# Shaping a minibinder for lactoylglutathione lyase

A lone tryptophan, set in a loop beside a proline, is the landmark of this site on a bacterial lactoylglutathione lyase. The rest of the site includes isoleucines, more prolines and a pair of acidic residues. The binder, a 90-residue miniprotein, meets this surface with two helices and the loop between them.

Target sequence: MKFAYTILYVQNVPESVTFYEKAFSLKPRFIHESNQYAEMETGGTALAFAAIDLAQSNLPKGFLPNSRSTPPAGIEIGLVSEDVPAAFDQAIQAGAIAVVEPKIKPWGQIVAYVRDLDGILVEICSPI

Starting binder: GEERERRLKELEKRLLRLAREAQKRLRELFKKAFGKSLVYYDPNDPKEKRVMEIARRLMRFLAQNYENMSEEELKAEEEKYFEEIEKIIQ

Predicted starting complex, target first:
């Protein structure tokens, strides 16, 4: 097996693509012409978005949708930055919700947490 | 109590500033030495691996000693880590 995708279920795929461009300086790989699926250019494992309606059509028993009005699901997306305080500020300016301001972990890594447009938890951390 | 909590918050803000400055210097040195962002270091390259190991020790040192050392003392010890890195990349 190969870890090929992490697929975030979102309300609006083009809006999430724009948000991740502005908040985290990520570039789109492509947006499908249906606007219901997109991939960011994230290397060997794609960070991807699927519209909730598309995901529901594939999952007849349903799932708990991501929402800013509820606590985040017990999963996070980890993004590495050369300057975590600057990346955190950029994310907030782009409309992310602050969860934890940049702090030094006992092992020396700088870590911060935000929530994206759909309330998905994103960790912003230093490489070291 | 309240005074200890305020002092701890002040020391944590100092730590964040010092850590950010140290990471900026590490980032600049790494890019100068290896021509790429520290984010993309190669763990299979012996020099990059040794530099990253020293860099992690520096960051851990700052995280573990910020309450018990002055800023001057922290920076004096920090310089020893950068001297070690310089020996590897030069």
């Amino acid at each position: 097996m190969k870890f090929a995708y992490t697929i975030l279920y979102v309300q609006n795929v083009p809006e999430s693509v724009t948000f991740y461009e502005k908040a985290f300086s990520l570039k789109p790989r492509f947006i499908h012409e249906s606007n219901q699926y997109a991939e960011m250019e994230t290397g060997g494992t794609a960070l991807a978005f699927a519209a909730i309606d598309l995901a529901q059509s594939n999952l007849p028993k349903g799932f708990l949708p991501n929402s800013r009005s509820t606590p985040p699901a017990g999963i996070e997306i980890g993004l590495v930055s050369e300057d975590v305080p600057a990346a955190f500020d950029q994310a907030i300016q782009a409309g992310a919700i602050a969860v934890v301001e940049p702090k030094i972990k006992p092992w020396g890594q700088i870590v911060a947490y935000v929530r994206d447009l759909d309330g998905i938890l994103v960790e912003i951390c230093s490489p070291i | 109590g309240e005074e200890r909590e305020r002092r701890l918050k002040e020391l944590e803000k100092r730590l964040l500033r010092l850590a950010r400055e140290a990471q900026k210097r590490l980032r600049e040195l790494f890019k100068k030495a290896f021509g790429k962002s520290l984010v993309y270091y190669d763990p299979n390259d012996p020099k990059e691996k040794r530099v990253m190991e020293i860099a992690r020790r520096l960051m851990r040192f700052l995280a573990q000693n910020y309450e018990n050392m002055s800023e001057e003392e922290l920076k004096a010890e920090e310089e020893k880590y950068f001297e070690e890195i310089e020996k590897i990349i030069q």

All structures and changes in binding described here come from computation, and none from experiment. Each mutant is made from the template, meaning the best design so far, which is initially the starting binder. Swaps are always in the binder, and every residue mentioned with a number of 80 or above belongs to the target.

## 1. L16F+V39Y

Problem: What happens when L16F+V39Y puts aromatic rings in helix 1 and the loop?

Solution: Predicted binding is greatly reduced. In the template, L16 rests against target P102 and I110, and V39 against V80 and E82. The mutant cannot be placed reliably on the target, so its contacts are unknown. Either ring may be too bulky.

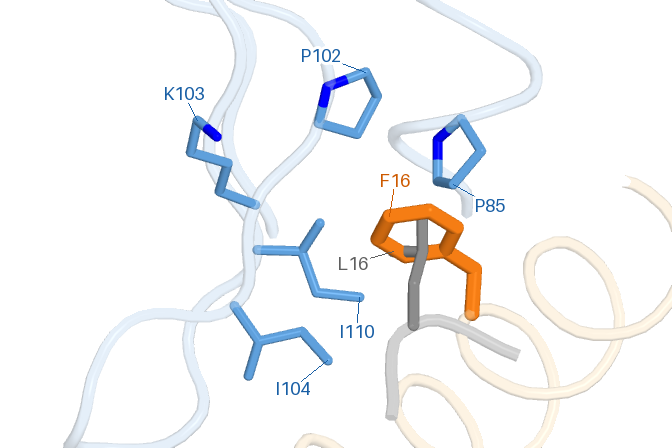
L16F near target P102, I104 and I110, with the old side chain gray, the new one orange and target residues blue. These views use one predicted model apiece and draw its polar contacts as dashes; the discussion ignores those that don't recur across predictions.

## 2. L16Q+S37D

Problem: How does the binder fare with L16Q+S37D, an amide in helix 1 and an acid in the loop?

Solution: It is predicted to bind far worse, and no dependable pose emerges. Glutamine plausibly suits target P102 and I110 less well than the nonpolar L16. S37 hydrogen-bonds to target E82, which an aspartate could repel.

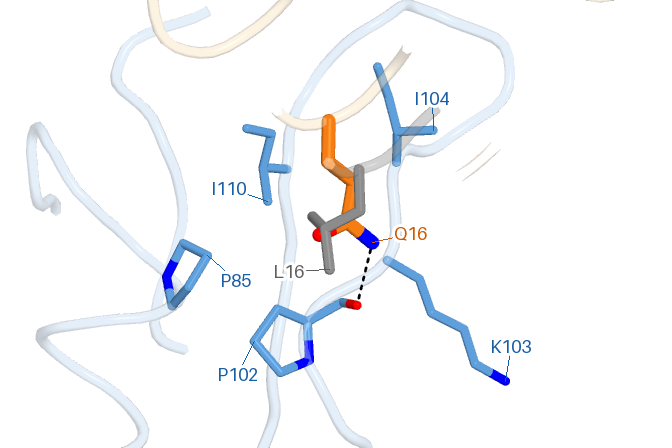
L16Q beside target P102, I104 and I110.

## 3. R20K+Q23W

Problem: Both swaps in R20K+Q23W lie in helix 1. What is their effect?

Solution: The pair is predicted to be harmful. R20 forms a salt bridge with target D83 and leans on P85, whereas K20 only grazes D83. W23 lies against I110, S126 and P127 but lacks the glutamine's hydrogen bond to S126. Binder R27 moves its salt bridge from E82 to D83, and L38 gains contact with E82, apparently without making up for the losses.

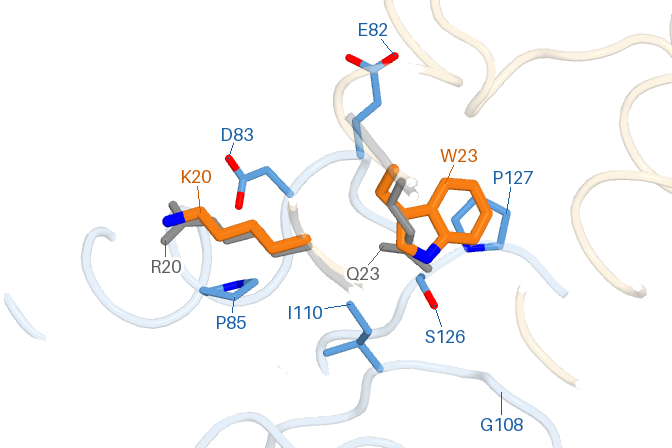
Q23W and R20K with target D83, P85, I110, S126 and P127.

## 4. Q23V+V39I

Problem: What follows from Q23V+V39I, which shortens a helix 1 side chain and lengthens one in the loop?

Solution: Predicted binding is improved, and this mutant becomes the template. Position 23 leaves target I110 and S126 for E82 and I128, while I39 adds S81 to the valine's V80 and E82. Binder L16 reaches I104, and L38 settles against E82 with a backbone hydrogen bond, although R27 loses its polar links to E82. Closer nonpolar packing may explain the gain, but neither swap can be credited alone.

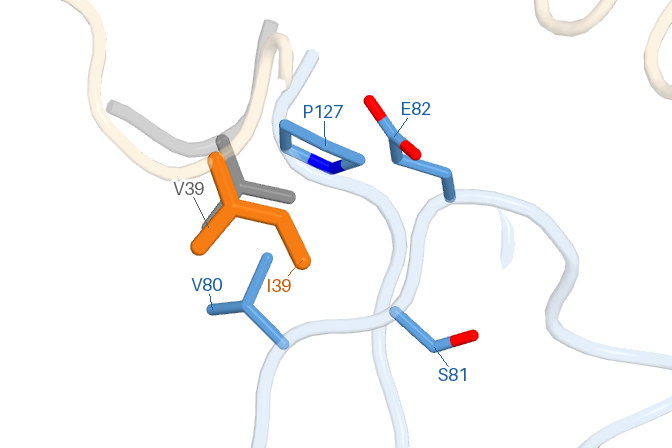
V39I with target V80, S81, E82 and P127.

## 5. L16V+M59L

Problem: L16V+M59L exchanges one nonpolar residue for another in each helix. Does it matter?

Solution: Yes, the mutant is predicted to bind much worse. V16 still touches target P102 and I104, and L59 keeps the methionine's G108 and I128, so these contacts do not explain the drop. Elsewhere, binder V23 loses I128 and A63 loses P106, suggesting that the shorter side chains shift how the helices sit.

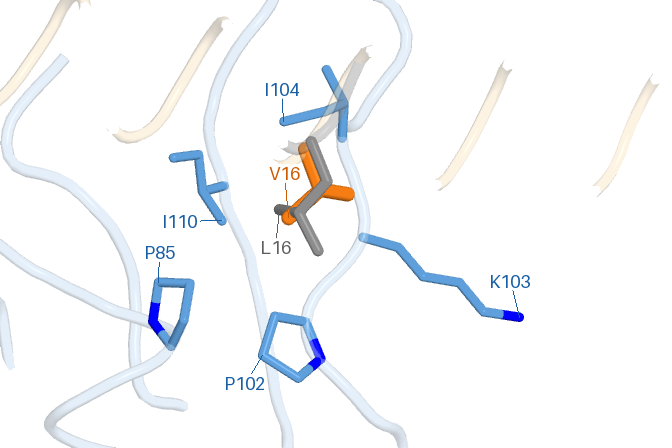
L16V facing target P102 and I104.

## 6. L16A+R20K

Problem: How does helix 1 respond to L16A+R20K, which trims one side chain and keeps the other's charge?

Solution: Predicted binding is sharply reduced. L16 covers target P102 and I104, and R20 holds D83 and P85, but neither replacement keeps a lasting contact. Binder A19 also parts from I110 and V23 from I128, and L38 loses its backbone hydrogen bond to E82. The loosening seems to spread beyond the swapped positions.

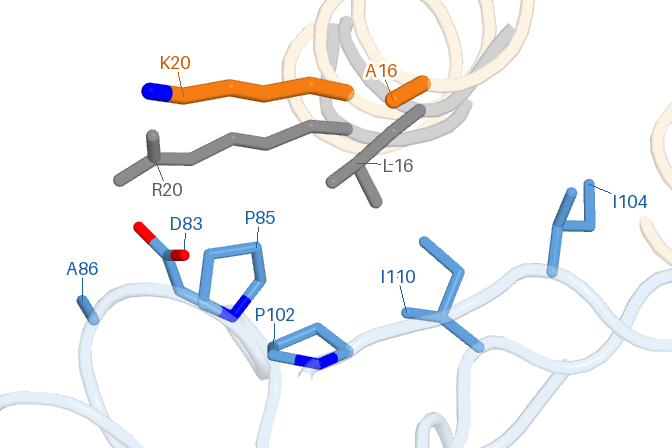
L16A and R20K with target D83, P85, P102 and I104.

## 7. V23Y+I39V

Problem: V23Y+I39V places a tyrosine in helix 1 and restores the loop's original valine. What results?

Solution: The mutant is predicted to bind worse. Y23 gives up target E82, keeps I128, reaches I110 and hydrogen-bonds to S126, while V39 retains the isoleucine's partners. Binder L26 and A55 both lose I128, perhaps because the ring crowds them away from it.

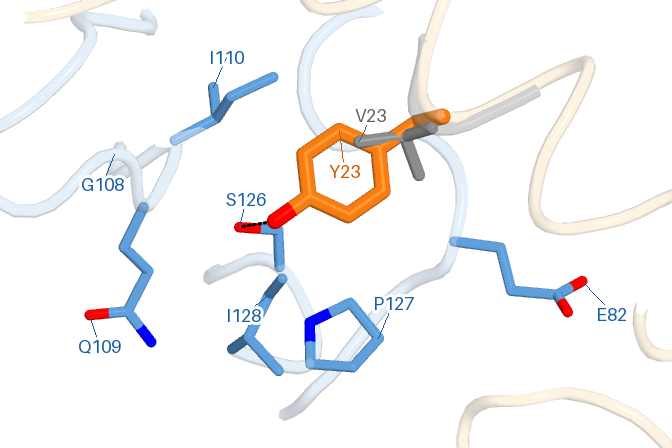
V23Y among target E82, I110, S126 and I128.

## 8. R14Q+R20T+V23N

Problem: What do the neutral polar side chains of R14Q+R20T+V23N do in helix 1?

Solution: Together they are predicted to be very harmful. Position 14 has no steady partner before or after. T20 keeps target P85 without the D83 salt bridge, and N23 only skims E82, I128 and their neighbours. Binder L38 loses E82 and A55 loses I128, though R27 regains a salt bridge with E82. Asparagine may be too polar to stand in for valine here.

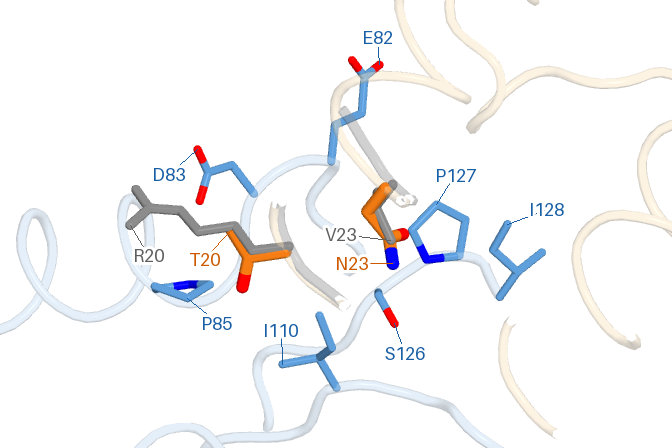
R20T and V23N with target E82, D83, P85 and I128.

## 9. L16A+L38W+A55M

Problem: L16A+L38W+A55M removes bulk from helix 1 and adds it to the loop and helix 2. What is the net effect?

Solution: Predicted binding is reduced. A16 loses target P102 and merely brushes I104. W38 adds S126 and I128 to the leucine's E82 and P127 but drops the backbone hydrogen bond, and M55 stays on I128. These larger residues may displace binder V23 and L26, which both lose I128. New salt bridges from R27 to E82 and D83 do not rescue the mutant.

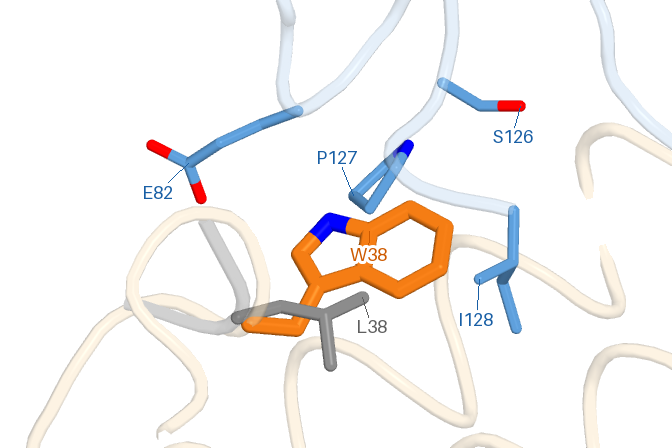
L38W against target E82, S126, P127 and I128.

## 10. S37V+M59F

Problem: What comes of S37V+M59F, with valine in the loop and phenylalanine in helix 2?

Solution: Much worse binding is predicted, with no trustworthy arrangement of the complex. Valine lacks the hydroxyl that S37 offers target E82. A rigid ring may also fit poorly where the flexible M59 lies over G108 and I128.

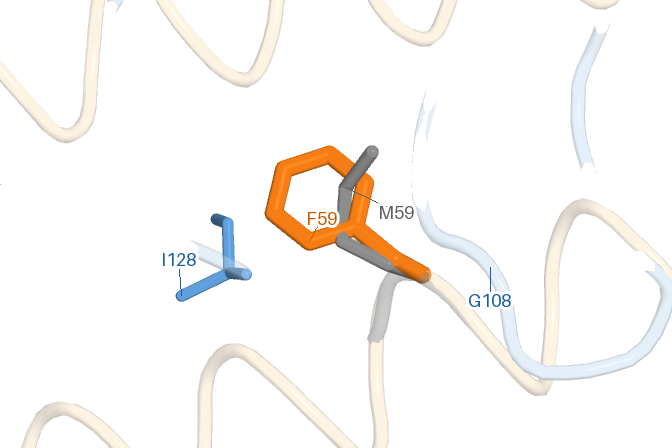
M59F laid onto the template's pose, beside target G108 and I128.

## 11. A19V+S37D

Problem: A19V+S37D enlarges a small helix 1 residue and adds an acid to the loop. How does it fare?

Solution: The combination is predicted to be severely harmful, and the binder's position becomes uncertain. A19 sits against target I104 and I110, where there may be little room for branching. Aspartate again replaces a hydrogen-bond partner of E82 with a like charge, which could by itself be enough.

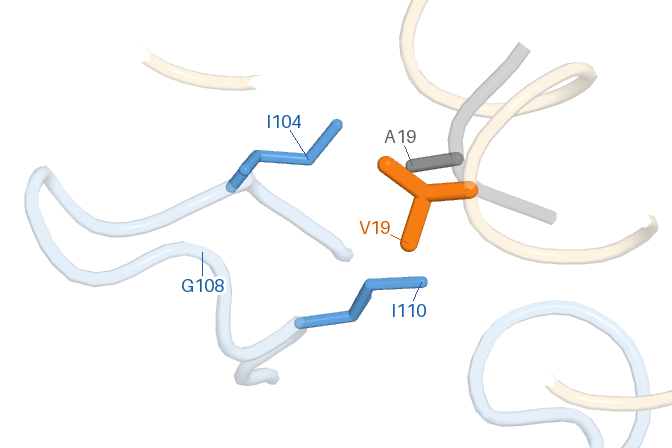
A19V near target I104, G108 and I110.

## 12. S37K+A63I

Problem: What about S37K+A63I, with a positive charge in the loop and a larger residue in helix 2?

Solution: Predicted binding is strongly reduced. Despite its complementary charge, K37 hardly meets target E82, to which serine hydrogen-bonds. I63 keeps the alanine's P106 and reaches I104, while binder L16 loses I104, so the two may compete for it. Gains by M52 on P127 and M59 on I110 do not compensate.

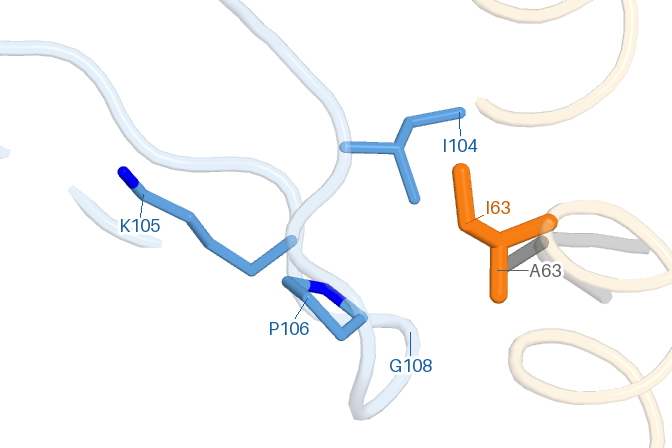
A63I next to target I104, K105 and P106.

## 13. R20T+R27V+I39V

Problem: R20T+R27V+I39V removes two arginines from helix 1 and shortens a loop residue. What is the outcome?

Solution: Predicted binding is essentially unchanged, and the template is kept. T20 touches target D83 without a salt bridge, V27 stays on E82, and V39 retains only V80. Binder S37 and L38 lose their hydrogen bonds to E82. New packing may offset this, as L16 reaches P85 and V23 moves from I128 to S126 and P127.

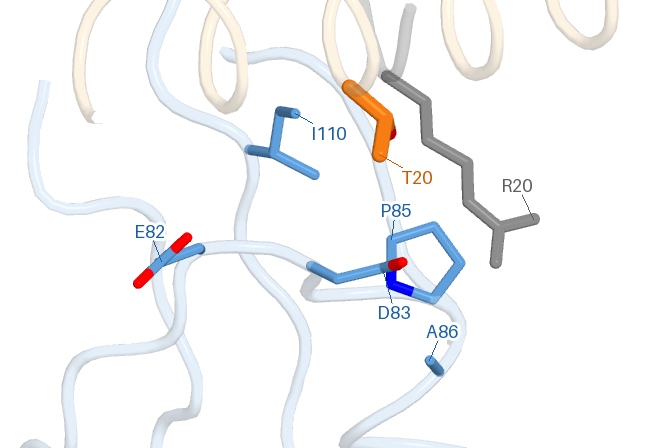
R20T with target D83, P85 and A86.

## 14. S37E+I39E

Problem: How does the loop take the two glutamates of S37E+I39E?

Solution: The mutant is predicted to bind far worse and has no convincing pose. In the template, S37 hydrogen-bonds to target E82, and I39 lies along V80, S81 and E82. Repulsion from E82 and the loss of nonpolar packing are both likely causes.

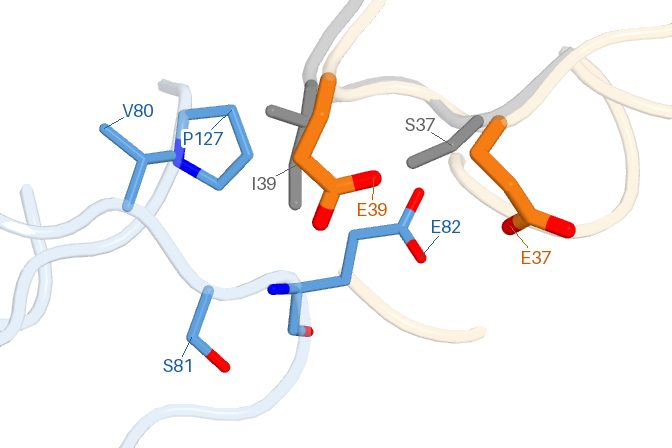
I39E and S37E laid onto the template's pose, near target V80, S81 and E82.

## 15. S37Q+R60W

Problem: S37Q+R60W brings an amide to the loop and an indole to helix 2. Where does that leave the binder?

Solution: Its predicted binding is reduced. Q37 makes only glancing contact with target E82 in place of the serine's hydrogen bond. W60 rests on the target's tryptophan, W107, as arginine does. Binder Q64 gains a hydrogen bond to the P106 backbone, but L16 loses I104, I39 loses S81 and A63 loses P106, suggesting a poorer overall fit.

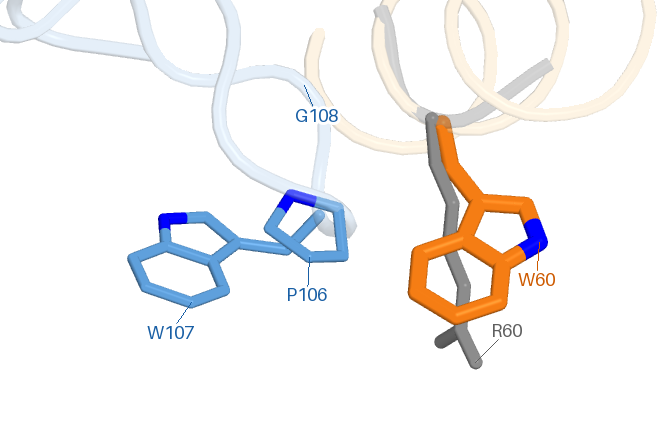
R60W alongside target P106, W107 and G108.

## 16. R27K+R56I

Problem: What happens when R27K+R56I replaces an arginine in each helix?

Solution: These swaps are predicted to be harmful as a pair. K27 still meets target E82 and I56 still meets I128, just as the arginines do. The contacts offer no explanation.

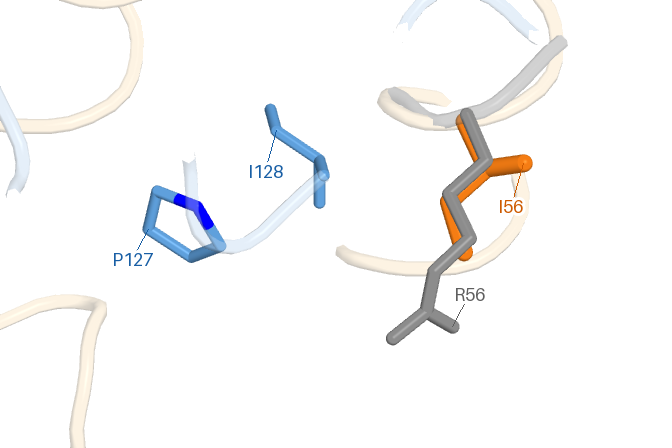
R56I beside target P127 and I128.

## 17. L18I+L38F+A55G

Problem: L18I+L38F+A55G puts isoleucine in helix 1, phenylalanine in the loop and glycine in helix 2. How does it compare?

Solution: It is predicted to bind better and becomes the template. Position 18 has no steady target contact in either form. F38 keeps target E82 and P127 without the backbone hydrogen bond, and G55 nearly lets go of I128. Binder I39 and M52 gain P127, and M59 gains I110 as A19 loses it. Glycine may make room for the ring and let its neighbours settle, though no swap is tested alone.

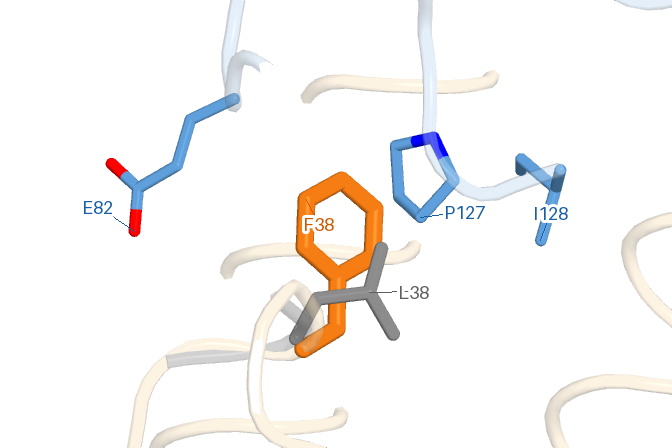
L38F with target E82, P127 and I128.

## What this target wants

The best design is mutant 17, which carries L18I+Q23V+L38F+V39I+A55G and is predicted to bind far better than the starting binder.

Final binder: GEERERRLKELEKRLLRIAREAVKRLRELFKKAFGKSFIYYDPNDPKEKRVMEIGRRLMRFLAQNYENMSEEELKAEEEKYFEEIEKIIQ

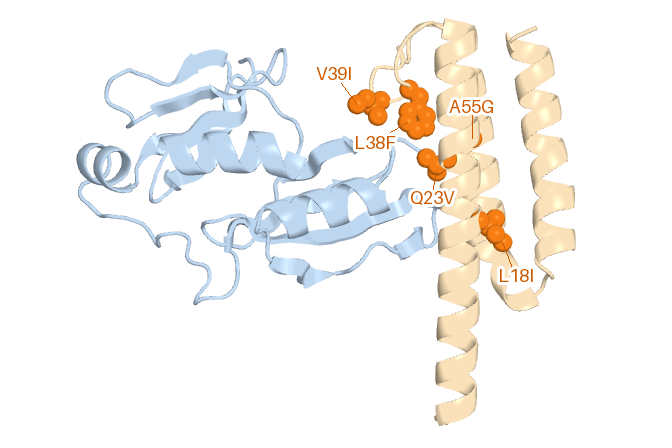
The whole final complex, with the target pale blue, the binder pale orange and side chains that differ from the start as orange spheres.

The predictions favor a largely nonpolar face, although every mutant combines swaps, so the preference at each position is an inference. In helix 1, L15, L16 and a small A19 cover target I104, with L16 also on P102, while V23 and L26 meet I128. In helix 2, M52, R56 and a flexible M59 gather around I128, R60 lies on W107, and a small A63 fits against P106.

In the loop, they favor serine at 37 beside target E82, followed by hydrophobic side chains, best seen as F38 and I39 in the company of G55. Binder R20 pairs with target D83, but that salt bridge and the S37 hydrogen bond are both absent from one mutant whose predicted binding is unchanged.

The predictions argue against replacing L16, S37 or M59, since every mutant that does so is predicted to bind worse. They also discourage large aromatics or asparagine at 23, lysine at 20, and acidic loop residues facing target E82.